The target is an HTH HARE-type domain-containing protein from Mycoplasmopsis, possibly a single domain of it.

Target sequence: MKESGGCMKTMLSIALEYISEKSKDGKNIKFNDIFKEIKANLNDKWVAEAENKNLDFKDLETNKKGELYRLLTVDSRFVHKGNNEWTIRNGFEINK

Starting nanobody, numbered sequentially along the chain: EVQLVESGGGLVQAGGSLRLSCVASGIDANLDFAAWYRQPPGNERDWVATIMGGETFYADSVKGRFTVSRDNAKNTLYLQMNSLEPEDTATYYCWDLDREIWGQGTLVTVSS

Predicted structure:
């Protein structure tokens, strides 16, 4: 059953919002900090998903890290700055 | 504690090939999320390639020439470097993305 009436956050939307906010002063954001924020928002859904798919949670979490890395790598709004740090390309804003 | 040790660097002529290895050791050592970086002389470290789960990712400058792979049984990450160019001259580092630890590096020198 889908939740209704609330904000349904995705991994992409959380990453965009978090990186945009945290990079306002010109700082680059560590991948592991981005993942921590995403996990804080989606952990209950991931626990349920692991149970439904009969997966070990560690294995599911590994897959979610991979998914985040792919999203950051393929989406042109994100810029890889070295040491696995990320920022938002100038001129992009969340909700666009 | 986990340690990463790179090897396989050396002197090679342009157009040549090298295979780098990174061995992870220690309790709970693994290379589930690992990358290769390189630091050209006098420059910052640049990202080269990442392996994350079963997927691989490459910087545009090495795409088609470099291949990252992993042997889980040996806890070893590989970087196959083909069609080497002088611009590939750098110290190559293995990086554990989860633990944020670097190896000691292995020097690759590509002569023209």
């Amino acid at each position: 059953m889908k939740e209704s009436g609330g904000c349904m956050k995705t991994m992409l939307s959380i990453a965009l919002e978090y990186i945009s906010e945290k990079s306002k002063d010109g700082k680059n954001i560590k991948f592991n900090d981005i993942f921590k924020e995403i996990k804080a928002n989606l952990n209950d859904k991931w626990v349920a998903e692991a149970e439904n798919k009969n997966l070990d949670f560690k294995d599911l979490e590994t897959n979610k890290k991979g998914e985040l890395y792919r999203l950051l790598t393929v989406d042109s709004r994100f810029v890889h700055k070295g040491n696995n740090e990320w920022t938002i390309r100038n001129g992009f804003e969340i909700n666009k | 504690e986990v340690q990463l040790v790179e090897s396989g660097g050396g002197l090679v002529q342009a157009g040549g090939s090298l295979r780098l290895s990174c061995v992870a050791s220690g309790i709970d050592a693994n290379l589930d999320f690992a990358a290769w970086y390189r630091q050209p002389p006098g420059n910052e470290r640049d990202w080269v390639a990442t392996i994350m789960g079963g997927e691989t990712f490459y910087a545009d400058s090495v795409k088609g020439r470099f291949t990252v792979s992993r042997d889980n049984a040996k806890n070893t990450l590989y970087l196959q470097m083909n069609s080497l160019e002088p611009e590939d001259t750098a110290t190559y580092y293995c990086w554990d993305l989860d633990r944020e630890i670097w190896g000691q590096g292995t020097l690759v020198t590509v002569s023209s």

All structures and outcomes here are computed predictions, and none has been tested by experiment.

The first variant changes three binder residues: F to V at position 57 in CDR2, and L to H at position 97 and E to G at position 100 in CDR3. It would seem that these mutations leave predicted affinity lower. Neither the variant nor its parent, the starting design, can be placed reliably on the target, so contacts offer no explanation. The parent stays.

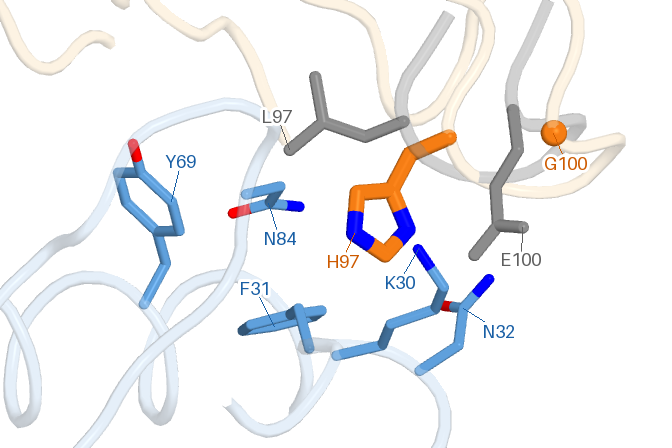
L to H at position 97 and E to G at position 100 near target F31, Y69 and N84, with old side chains gray, new ones orange and target residues blue. Dashes in these pictures mark polar contacts in a single prediction; the text follows the consensus of the predictions, so the two can differ.

Next to the parent, a variant with M to I at position 52 in CDR2 and D to L at position 98 in CDR3 is predicted to bind worse. One mutation stiffens a hydrophobic side chain and the other removes a negative charge, but the binding mode remains undefined and neither can be blamed. Both are set aside.

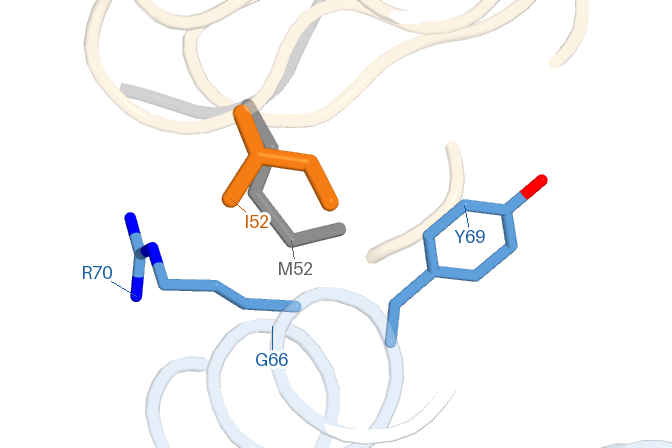
M to I at position 52 near target G66, Y69 and R70, with the old binder laid onto the new pose.

The computed outcome of M to I at position 52 with L to I at position 97 is no real change in binding. A definite arrangement does emerge, which the parent lacks. Binder I52 rests against target G66 and Y69, while binder I97 meets target F31 and forms a hydrogen bond from its backbone to N32. Glycine leaves a helix surface exposed, a natural seat for a branched hydrocarbon, yet these contacts bring no clear advantage and the parent is kept.

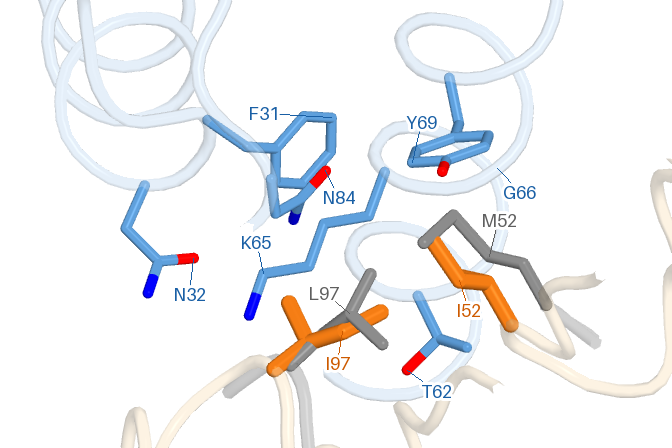
M to I at position 52 and L to I at position 97, with target F31, N32, G66 and Y69.

For the same two mutations plus G to M at position 53 in CDR2, the prediction is no change from the parent. Binder I52 again covers target G66 and Y69, and I97 lies against the rings of F31 and Y69. The added methionine reaches target T62 from a position that had no side chain. Since the result resembles the previous one, that extra reach appears insufficient here, and nothing is carried forward.

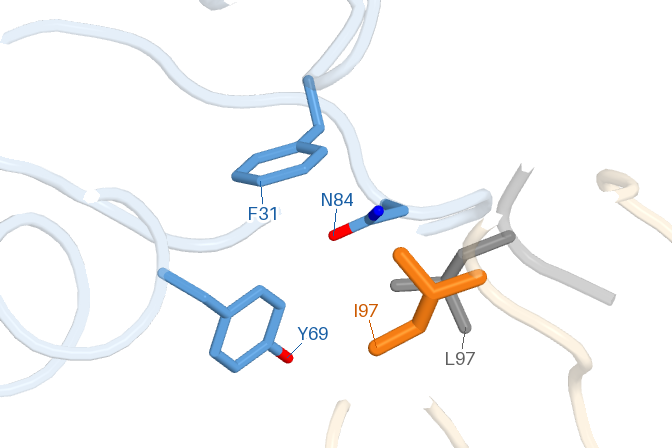
L to I at position 97 beside target F31, Y69 and N84.

Combining T to L at position 50 with F to R at position 57, both in CDR2, yields a binder expected to grip the target less firmly than the parent. A small polar residue becomes hydrophobic and an aromatic one becomes charged. With no dependable model of the complex, the cause stays open, and the variant is dropped.

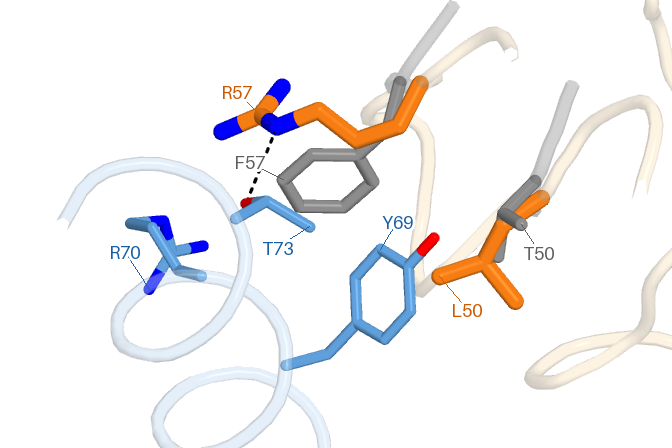
F to R at position 57 and T to L at position 50 near target Y69, R70 and T73.

Changing G to M at position 53 and T to P at position 56 has essentially no predicted effect. Binder M53 again finds target T62, where its flexible chain can lie against the threonine methyl group. The proline restricts the CDR2 backbone but makes no lasting contact with the target. The starting design remains the parent.

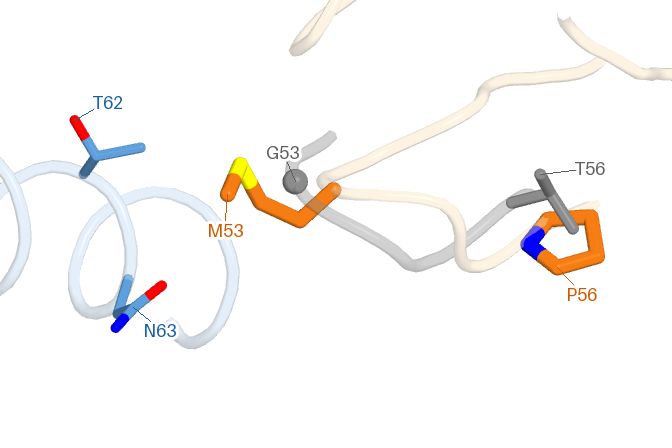
G to M at position 53 and T to P at position 56, with target T62 and N63.

It would seem that F to S at position 33 in CDR1, together with F to L at position 57, leaves predicted affinity about where it was. Two aromatic rings are removed, but neither parent nor variant has a settled position on the target. The tie therefore says little about what those rings could do in a formed interface, and the mutations are not kept.

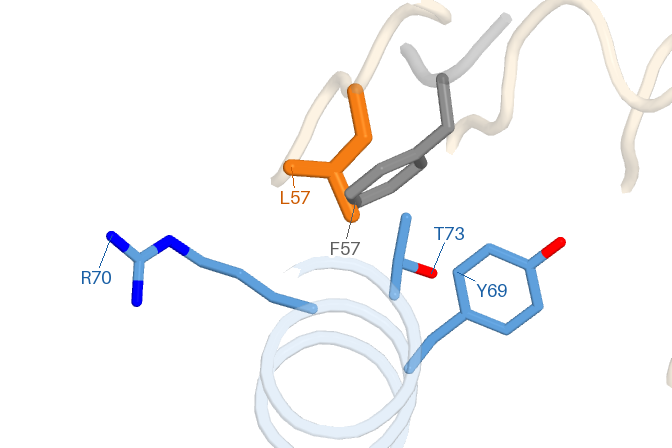
F to L at position 57 near target Y69, R70 and T73.

Next to the parent, a variant with T to M at position 50, M to I at position 52 and G to M at position 53 is predicted to bind far better. CDR2 now has a defined seat: binder M50 contacts target T73 and H80, I52 covers G66 and Y69, and M53 lies against T62 and N63. Target positions 62, 66, 69 and 73 line one face of a helix, and the three side chains plausibly form a matching hydrophobic strip. M50 is the new ingredient, but the earlier variant with I52 and M53 also carried I97, so the credit goes to the combination. This becomes the parent.

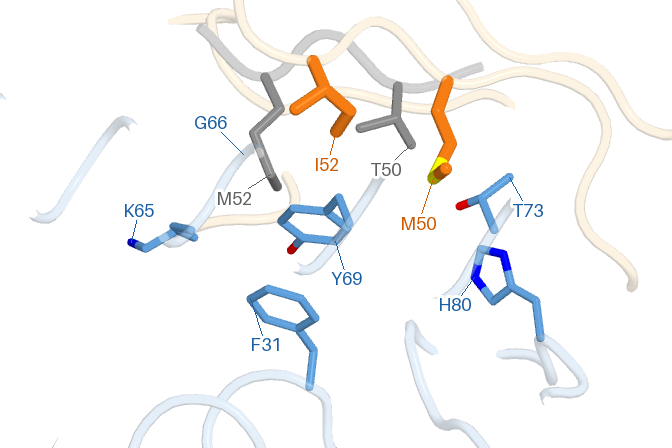
M to I at position 52 and T to M at position 50, with target G66, Y69, T73 and H80.

The modelled outcome of D to L at position 98 with R to K at position 99 is a gain in binding. Binder D98 had formed a salt bridge with target K65, whereas L98 only grazes T62 and K65. Residue 99 has no persistent contact before or after, and binder M53 loses its hold on T62. The contacts do not explain the gain, although an exposed salt bridge can be worth little once the cost of shedding water is paid. L98 appeared earlier in a losing variant, so any benefit probably depends on its setting. Both mutations pass into the new parent.

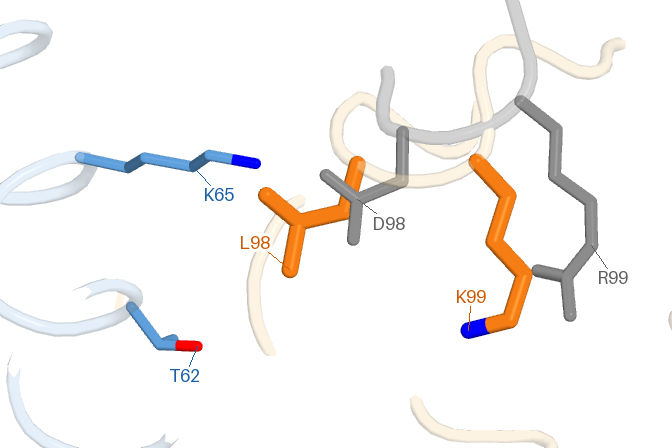
D to L at position 98 and R to K at position 99, with target T62 and K65.

For I to K at position 52, E to I at position 55 and L to G at position 98, the prediction is a large loss. The variant no longer docks convincingly. In the parent, binder I52 covers target G66 and Y69, E55 pairs with R70, and L98 brushes T62 and K65. Placing a charge on a nonpolar patch, removing a salt bridge and loosening CDR3 could each do harm, and their effects cannot be separated. The parent stands.

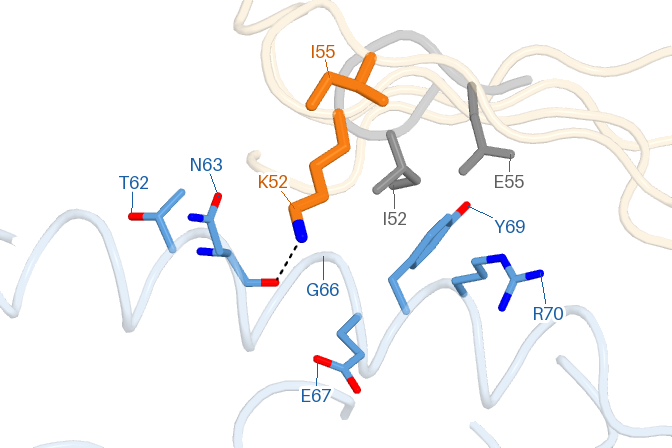
I to K at position 52 and E to I at position 55, with target G66, E67, Y69 and R70.

Pairing I to V at position 52 with L to I at position 97 yields a binder expected to grip less firmly. The shorter V52 keeps target G66 but loses Y69, and I97 keeps Y69 but loses the contact L97 made with N84. The binder also shifts. Its Y37 gains a hydrogen bond to target Y69, W47 reaches T73 and M50 reaches R70, while F33 leaves Y69 and Y37 lets go of G82 and the N84 backbone. Valine may be too small for its site, though it is not tested alone. The variant is discarded.

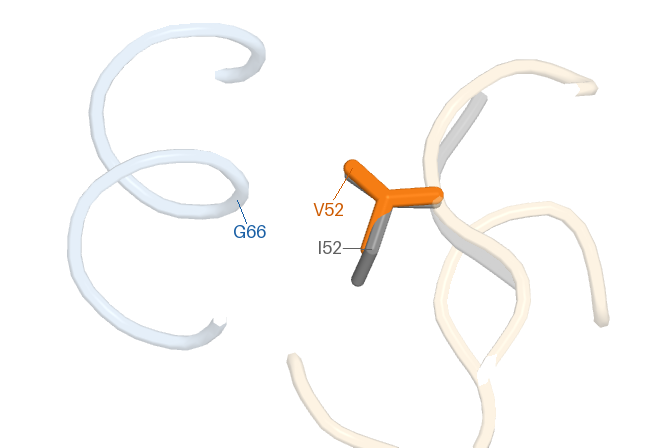
I to V at position 52 beside target G66, with the old binder laid onto the new pose.

Changing F to R at position 33 and L to S at position 97 is computed to be strongly unfavorable. In the parent, binder F33 spreads over target T62, K65, G66 and Y69, and L97 touches Y69 and N84. The variant has no reliable placement. Both mutations take hydrophobic cover from Y69, and the arginine may also be repelled by K65. Neither is retained.

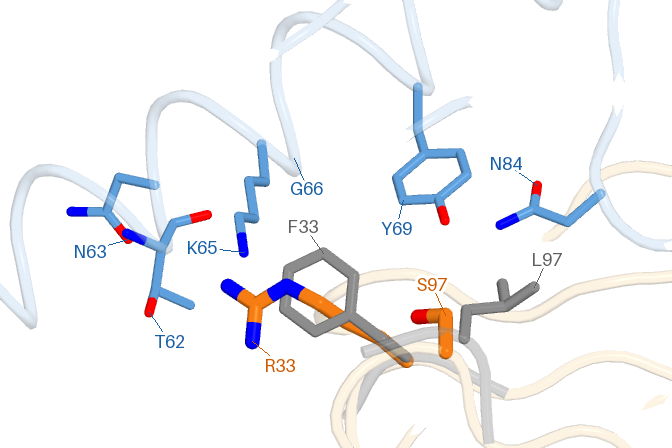
F to R at position 33 and L to S at position 97 near target K65, G66, Y69 and N84, with the variant laid onto the parent's pose.

It would seem that E to D at position 55 with L to I at position 98 leaves predicted affinity much lower, conservative as both are. Binder D55 preserves the salt bridge to target R70, and I98 sits more closely against T62 and K65 than leucine did. Elsewhere, binder W47 gains target T73, but F33 loses Y69 and Y37 loses G82 and its hydrogen bond to the N84 backbone. A shorter acid or a branch nearer the backbone may disturb the wider fit, so closer local contact is no guarantee. The parent is unchanged.

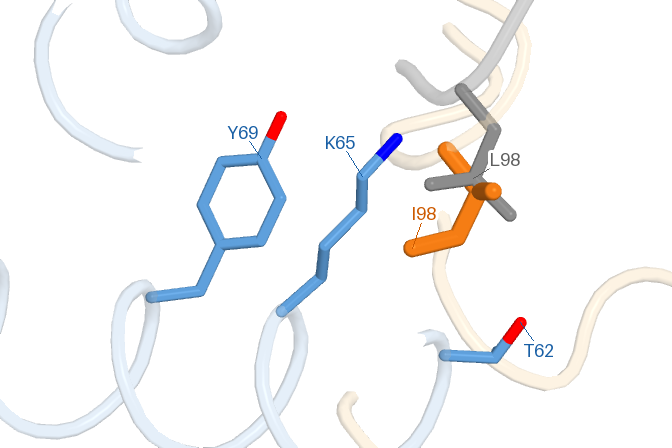
L to I at position 98, with target T62, K65 and Y69.

Next to the parent, a variant with F to Y at position 57 and L to I at position 98 is predicted to bind far worse. Binder F57 had rested on target R70 and T73, with L98 lightly against T62 and K65, and now no definite complex forms. The added hydroxyl may be hard to accommodate, but I98 is shared with the previous loss and is equally suspect. Both are dropped.

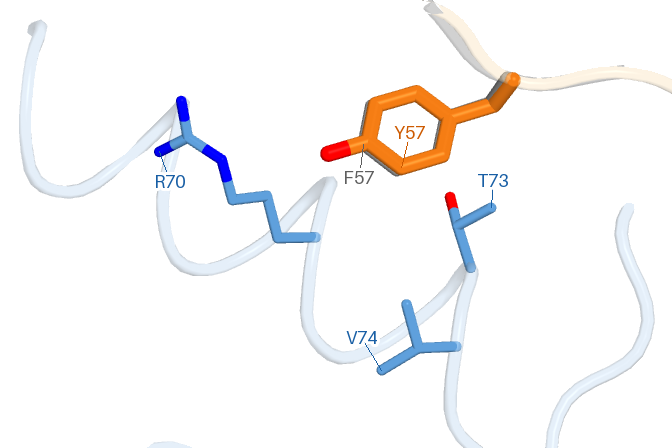
F to Y at position 57 near target R70, T73 and V74, with the variant laid onto the parent's pose.

The computed outcome of F to Y at position 33 with F to I at position 57 is a large loss of binding, and the docking again becomes uncertain. Tyrosine may crowd the site that binder F33 fills over target T62, K65, G66 and Y69. Isoleucine lacks the flat face that F57 offers to target R70 and T73. Either could account for the result, and the parent is kept.

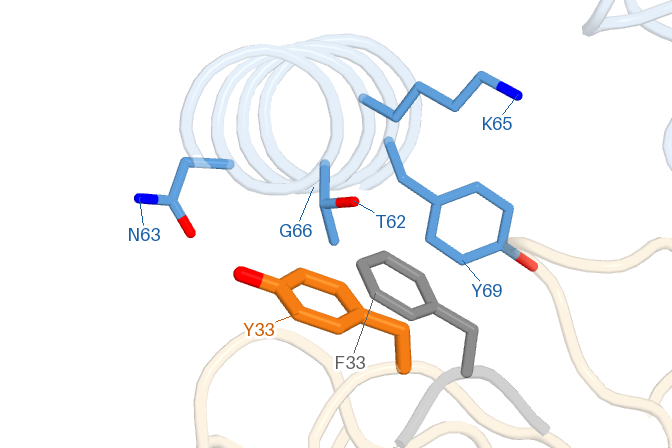
F to Y at position 33, with target T62, K65, G66 and Y69.

For F to V at position 33 with L to I at position 97, the prediction is a gain. Binder V33 merely skims target T62 and G66, giving up the broad coverage of phenylalanine, while I97 stays against Y69 and forms a hydrogen bond from its backbone to N84. The binder moves, so that Y37 trades target H80, G82 and the N84 backbone for a hydrogen bond to Y69, and W47 settles on T73 and V74. A smaller residue 33 may make room for this arrangement. I97 also appeared in two ties and a loss, so the gain is best assigned to the pair. Both are kept.

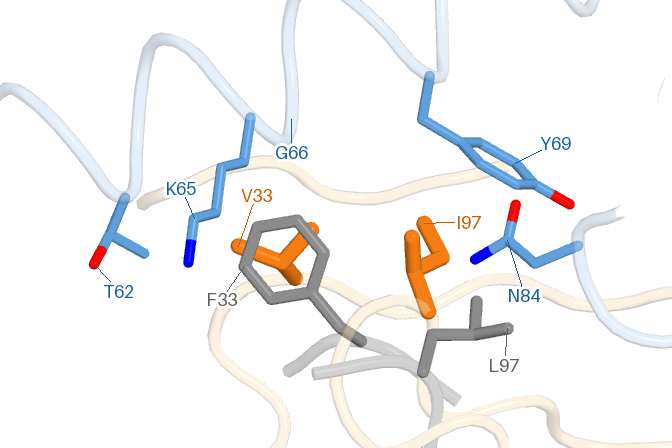
F to V at position 33 and L to I at position 97, with target T62, G66, Y69 and N84.

This last variant is the best overall, with a confidently modelled interface and far better predicted binding than the starting design. It carries V33, M50, I52, M53, I97, L98 and K99.

Final sequence: EVQLVESGGGLVQAGGSLRLSCVASGIDANLDVAAWYRQPPGNERDWVAMIIMGETFYADSVKGRFTVSRDNAKNTLYLQMNSLEPEDTATYYCWDILKEIWGQGTLVTVSS

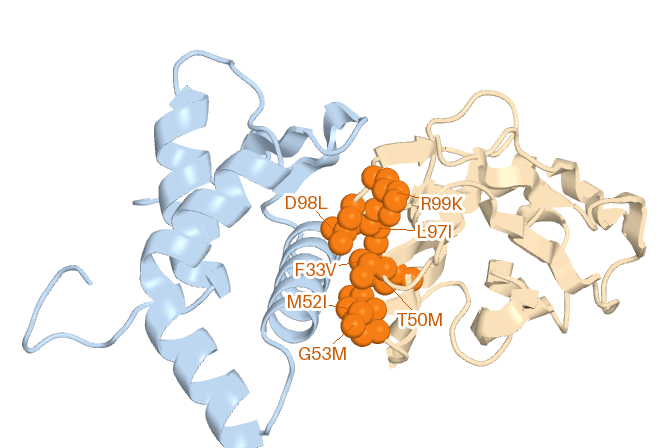
The final complex, with the target pale blue, the binder pale orange and side chains that differ from the start as orange spheres.

The predictions favor a binder that lays hydrophobic side chains along the target's helical face from D59 to V74. In the final design, binder M50 spans target Y69, R70 and T73, I52 covers G66 and R70, and M53 reaches D59, T62 and N63. Binder F57 lies against target R70, L98 against K65, and the framework residue W47 against T73 and V74. Target Y69 is central, receiving nonpolar contact from binder M50 and I97 and hydrogen bonds from Y37 and W95. The neighboring target loop takes polar partners, with N84 bonded to binder E100 and the I97 backbone, and N83 to W102.

The favored pattern is methionine at binder positions 50 and 53, isoleucine at 52, a small nonpolar residue at 33 paired with isoleucine at 97, and leucine at 98, with E55 and F57 left in place. The predictions count against variants with arginine or tyrosine at 33, lysine or valine at 52, polar residues at 97, glycine or isoleucine at 98, and, once the interface has formed, replacements at 55 or 57. Each of these was tested alongside other mutations, so they are cautions about combinations more than rules for single residues.